# Designing a minibinder against a mannitol repressor

The target is the mannitol repressor protein from Pasteurellaceae, or possibly one domain of it. The site is a largely helical surface where nonpolar side chains lie between charged ones, and the 82-residue binder meets it with two helices.

Target sequence: MLQQDQVIEKLSEIATVRGFLAFSTQQISEHIEQLIQRVFRKEDFALKSVVDSLFEHQGPLAELPVRLKLLLGLGVISANTYEDVNAFFQFKLALSDEVEEPTFSSPPVIYFVQQLHCVDLISIPQFSEMKLLNNKDSMQFQMQQIRLEKIIKSSLILGVSEILRSLDVESPI

Starting binder: DEIEELKKLIKILKRQMRFLIEIIEELEEKLAELEESGSNSDENDEEIKKIKKVIELLIDKLVVKQVWARPIARMIEELEEQ

Predicted complex (target, then binder):
Amino acid sequence: MLQQDQVIEKLSEIATVRGFLAFSTQQISEHIEQLIQRVFRKEDFALKSVVDSLFEHQGPLAELPVRLKLLLGLGVISANTYEDVNAFFQFKLALSDEVEEPTFSSPPVIYFVQQLHCVDLISIPQFSEMKLLNNKDSMQFQMQQIRLEKIIKSSLILGVSEILRSLDVESPI
Amino acid sequence: DEIEELKKLIKILKRQMRFLIEIIEELEEKLAELEESGSNSDENDEEIKKIKKVIELLIDKLVVKQVWARPIARMIEELEEQ
């Protein structure tokens, strides 16, 4: 499992939205698995053996939505974290049906980011001050899109870092 | 205000309790399947014991949340009467 600064560096190197989501959701899934193991390790060694068999690939609790419901129900993660993780996985699934390759400034990506609790686009001055430009062929529009892509990607990297931090609980329950 | 914070806490507890109940129900369905087919299998008996232990833990956590939800609801009622 990668350290948080290593995750940030790898996310920075990923050029595509699909690649970003694939890596982000992989990291989130790995942290969720480790968190579940910590939750049940504290309770009882015999119970840990039972939980491991239930959470294995084909066990009744193996599915990510069930894992998230359990963590929220136990109070180990917040509702915001629960919803943000679901949003990431749902958006990854939604993009698998798309023909077009999105950029980080594409309206679906911006809308996705605006739904997240771990990101606050409105508080970023460069985002709040952007003007609506009608001419998509203009140099002003192209320069604005480049700046927006950087803002969105940077915000997502910080958002993923916030999610992973909230999943890195040492003494859950 | 204080009343709004207590109302947020009650909503959080109710959502947490609902999700625990859903998971307990899914595990109870798995138990029923194993008990119908597993009267002839030692593997099923061991899995039944495992699932029952997890259900007991989840019920314990659910009961704790129910115990805290009751006095919070009373506090909201008392504050609204003032």

At the start, binder helix 1 lies against target K69, L70, L72, G73, L74, Y82 and E83. Helix 2 covers target F40, E43, L47, V50 and L54 and also reaches G73 and L74. All structures and outcomes here are computed predictions, and none has been measured. Mutations always refer to the binder, and each variant is made from and compared with the parent, the best design so far.

1. What does L58M do? In helix 2, L58 only grazes target L70 and L74. The variant is inferior by the score. It cannot be placed on the target with confidence, so there are no new contacts to explain the loss.

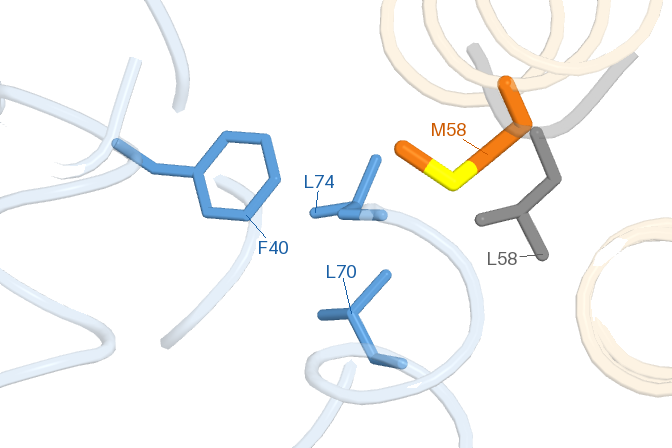
L58M near target F40, L70 and L74, with the old side chain gray, the new one orange and target residues blue. Each close-up shows one of several predicted models, with close polar atoms joined by dashes; the text follows the consensus of the predictions, so the two can differ.

2. How does L20E fare? L20, in helix 1, rests on target G73 and L74. The modelled interaction gets weaker. No reliable pose emerges, but a plausible reason is that glutamate would pay to shed its water against a glycine and a leucine, which offer no compensating charge.

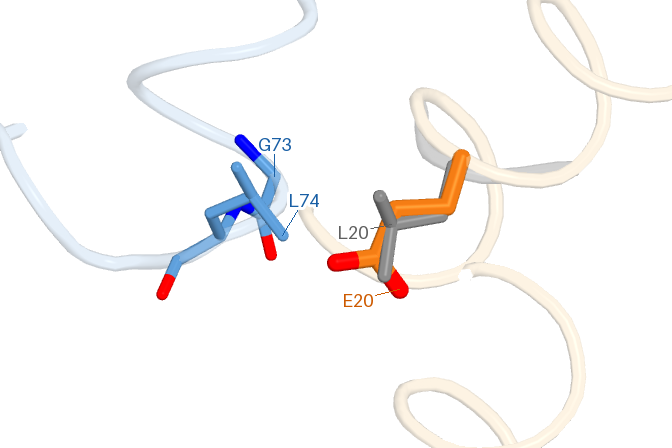
L20E, with the variant laid onto the parent's pose beside target G73 and L74.

3. What follows from L57S? L57, in helix 2, lies against target F40 and E43. The score is essentially unchanged, and the parent stays. The variant's pose is uncertain, so this is only weak evidence that a small polar residue can replace the leucine.

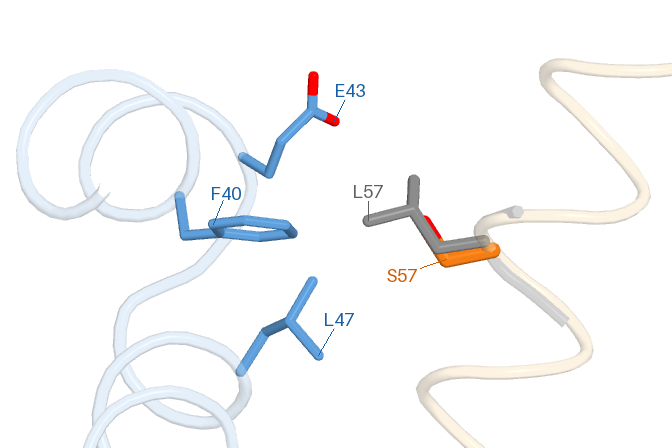
L57S, with the variant laid onto the parent's pose near target F40, E43 and L47.

4. What happens with E26I? E26, in helix 1, just brushes target V66. The modelled interaction gets much stronger, and this variant becomes the parent. I26 packs against target P60 and V66, while binder E22 gains packing on target K69. Proline and valine present a hydrocarbon surface, which probably suits a branched nonpolar side chain far better than a carboxylate.

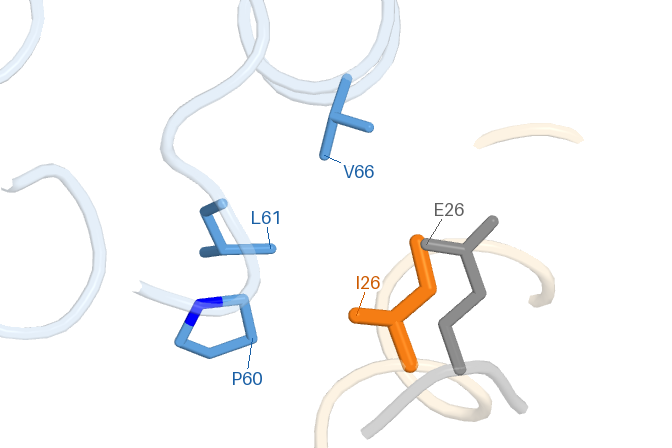
E26I beside target P60, L61 and V66.

5. How does K50A compare? Binder K50, in helix 2, leans on target V50. By the score the variant is superior, so A50 is carried forward. Alanine keeps the contact with the valine, and binder L58 now packs on target L70. The benefit may come from removing a charge beside a nonpolar residue, letting the helix settle more closely.

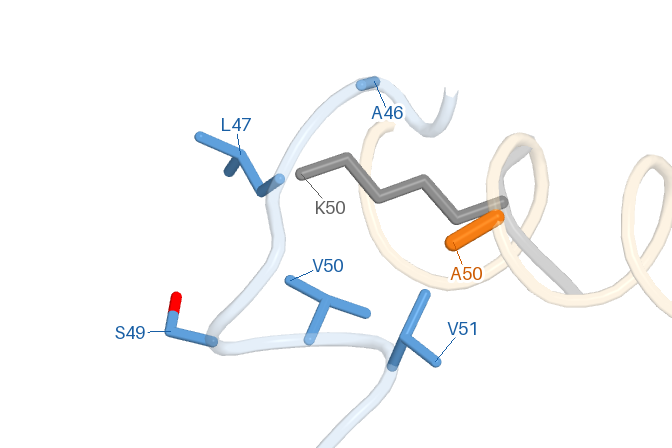
K50A near target A46, L47, S49, V50 and V51.

6. What is the effect of Q16R? Q16, in helix 1, sits against target G73. This variant is inferior by the score. R16 touches both G73 and G75 of the target but forms no salt bridge. Its extra reach may not repay the cost of holding a long, charged side chain against two glycines.

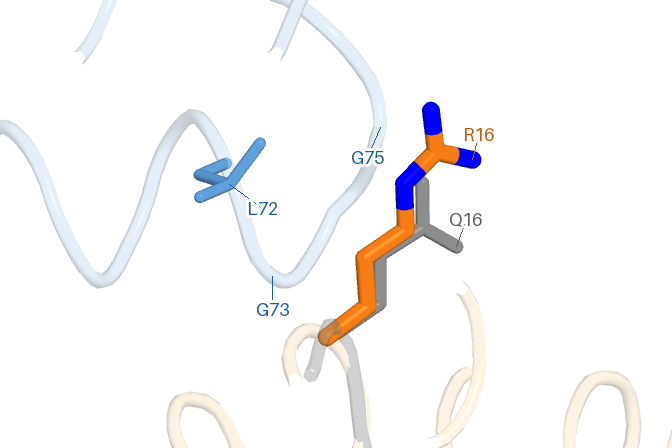
Q16R beside target L72, G73 and G75.

7. What comes of K30V/L58H? K30 in helix 1 contacts target P60, and L58 in helix 2 contacts target L70. The modelled interaction becomes far weaker. The binder adopts a different pose, with V30 skimming target R147 and H58 against target D120. A polar histidine may fit poorly beside L70, but the two mutations come together and neither can be blamed alone.

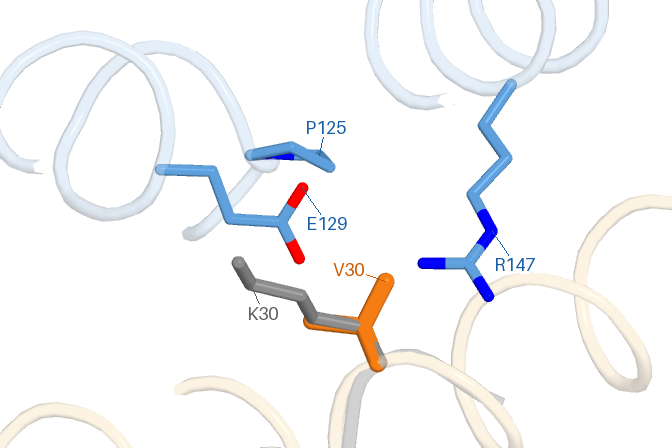
K30V, with the parent laid onto the new pose near target P125, E129 and R147.

8. Where does Q16N/F19L lead? Both positions are in helix 1, where Q16 touches target G73 and the F19 ring lies against target K69, L72 and Y82. The pair is inferior to the parent by the score. N16 keeps G73 and adds a hydrogen bond to the target's L72 backbone. L19 touches K69, L72 and G73 but no longer Y82, and binder R15 loses its salt bridge to target E83. Those losses may outweigh the new bond, although the share of each mutation is unknown.

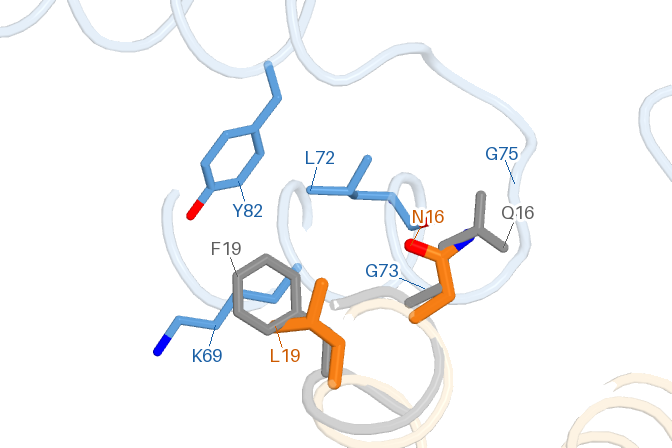
Q16N/F19L among target K69, L72, G73, G75 and Y82.

9. What does I23T change? I23, in helix 1, packs against target V66 and L70. A large drop in modelled interaction strength follows. T23 keeps only the L70 contact. Threonine is branched like isoleucine but is shorter and carries a hydroxyl, so it probably leaves a gap while putting a polar group in nonpolar surroundings.

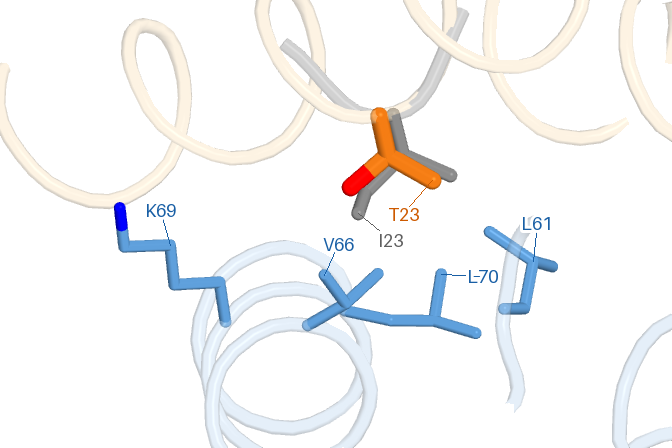
I23T among target L61, V66, K69 and L70.

10. How does V54Y turn out? Binder V54, in helix 2, makes only light contact with target F40 and L54. The score marks the variant as far inferior. Y54 packs on F40, and binder Q16 gains a hydrogen bond to the target's L72 backbone. However, binder R15, I23 and L57 lose their packing on target L72, V66 and F40, respectively. Losses across both helices suggest that the bulky ring shifts the whole binder.

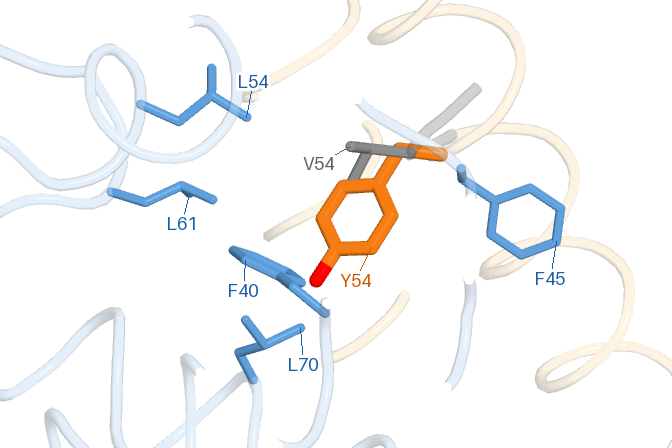
V54Y near target F40, F45, L54, L61 and L70.

11. What about K30L/L57F? K30 in helix 1 rests on target P60, and L57 in helix 2 on target F40. The modelled interaction holds about steady, and the parent is kept. F57 reaches target F40, L74 and I173, while L30 only grazes target L54 and P60. Binder I26 gains target L61, but both I23 and I26 lose target V66, and binder I51 loses target L54. The gains and losses appear to cancel.

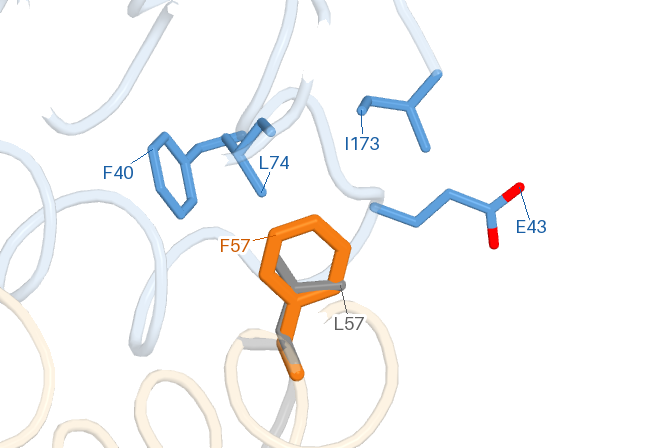
L57F beside target F40, E43, L74 and I173.

12. What results from E47N? Binder E47, in helix 2, touches target V50. By the score the two designs are about level, so E47 stays. N47 makes the same contact, which suggests that it does not depend on the negative charge.

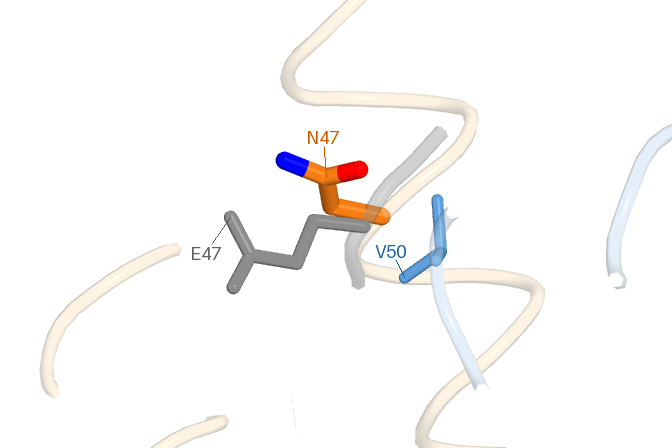
E47N beside target V50.

13. What does E46W bring? Binder E46, in helix 2, has only a glancing contact with target V50. The modelled interaction is neither clearly stronger nor clearly weaker, and the mutation is not kept. W46 merely brushes target A46 and V50, and binder L58 loses its packing on target L70. This position seems too peripheral for a large ring to bury much surface.

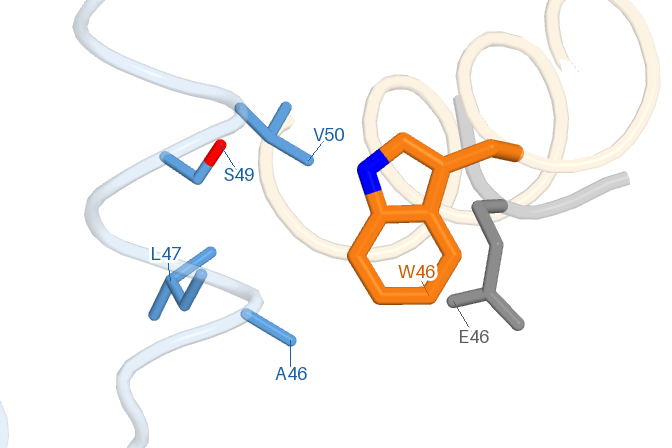
E46W near target A46, L47, S49 and V50.

14. How does A50L/K53R perform? In helix 2, binder A50 touches target V50, and binder K53 only just reaches target D44. The variant is superior by the score and becomes the parent. L50 spreads over target F45, S49 and V50. R53 packs on F45 and hydrogen-bonds to the backbone of target E43 and D44. Elsewhere, binder L27 gains target P60, binder E47 gains target S53, and binder K61 forms a salt bridge with target E43, while binder L57 and L58 lose target F40 and L70, respectively. Leucine probably extends the nonpolar contact that suited alanine, and arginine offers several hydrogen-bond donors to backbone carbonyls. The credit belongs to the pair, since neither is tested alone.

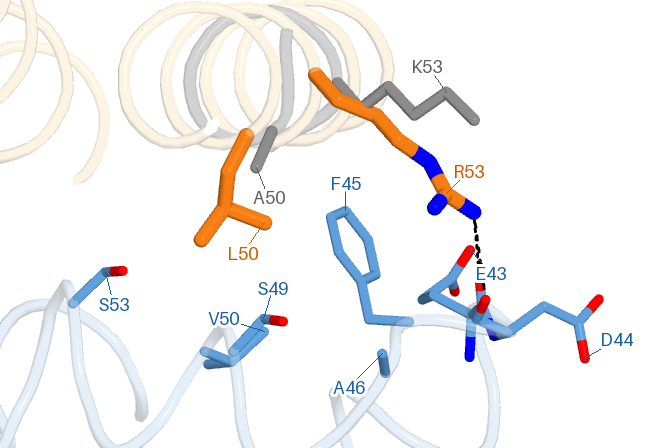
A50L/K53R beside target E43, D44, F45, A46, S49, V50 and S53.

15. What happens on making E22Q? E22, in helix 1, packs against target K69 and forms a salt bridge with it. The modelled interaction weakens. Q22 still hydrogen-bonds to K69, and because glutamine has nearly the same shape as glutamate, the missing charge is the likely cause.

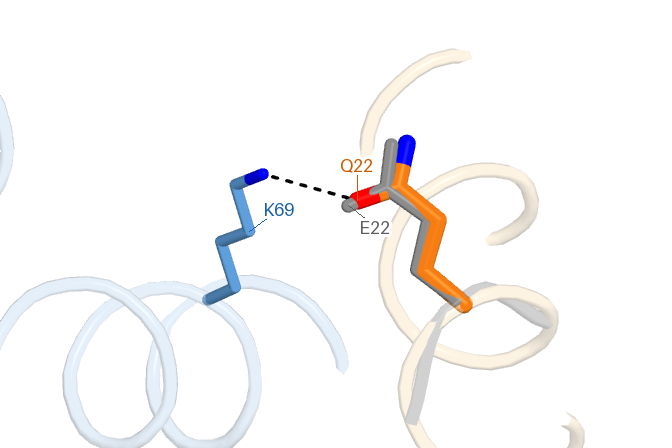
E22Q beside target K69.

16. What is the outcome of K65M? K65, in helix 2, lightly touches target G73, L74 and G75. The variant is greatly inferior by the score. M65 grazes only G73. Binder Q16 gains a hydrogen bond to the target's L72 backbone, but binder E47 and L50 lose target S53 and S49, respectively, and the bridge from binder K61 to target E43 breaks. The lysine's light contacts do not explain so large an effect. Its amine, which bonds to the G73 backbone in the starting design, may help to position helix 2.

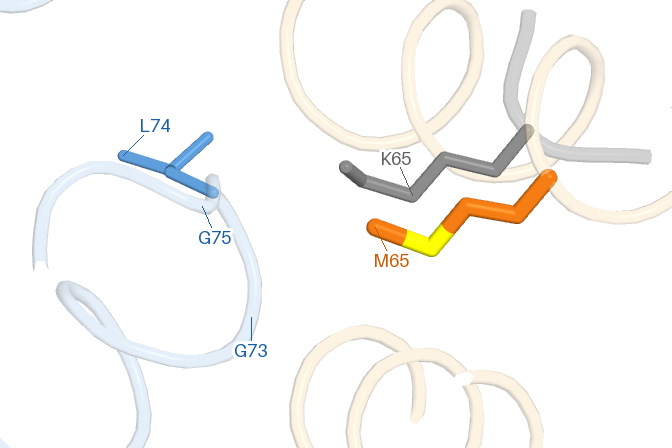
K65M beside target G73, L74 and G75.

The best design is variant 14, which differs from the start by E26I/K50L/K53R. It is far superior to the start by the score, and its interface is predicted with confidence.

Final binder: DEIEELKKLIKILKRQMRFLIEIIEILEEKLAELEESGSNSDENDEEIKLIKRVIELLIDKLVVKQVWARPIARMIEELEEQ

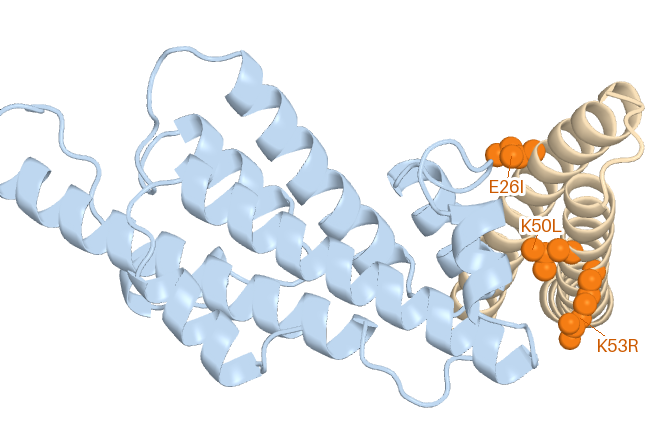
The final complex, with the target pale blue, the binder pale orange and the side chains that differ from the start shown as orange spheres.

For this target, the predictions favor a nonpolar center on binder helix 1. L20 covers target G73 and L74, I23 fits among target L61, V66, K69 and L70, and I26 lies on target P60 and V66. The aromatic F19 reaches target Y82, though its replacement is tested only in a pair. Beside this center, the predictions favor a negative charge at binder 22 for target K69 and glutamine over arginine at binder 16. Binder R15 also pairs with target E83 in the final model.

On helix 2, they favor a nonpolar residue at 50, with L50 and R53 together covering target F45 and its neighbors. They also favor the compact valine at 54, leucine at 58 and lysine at 65, while binder K61 supplies a salt bridge to target E43. Binder positions 46 and 47 seem more tolerant, as does 57 on less certain evidence. The changes to avoid are charged or polar groups at binder 20, 23 and 26, a bulky ring at 54, and neutral replacements for E22 or K65.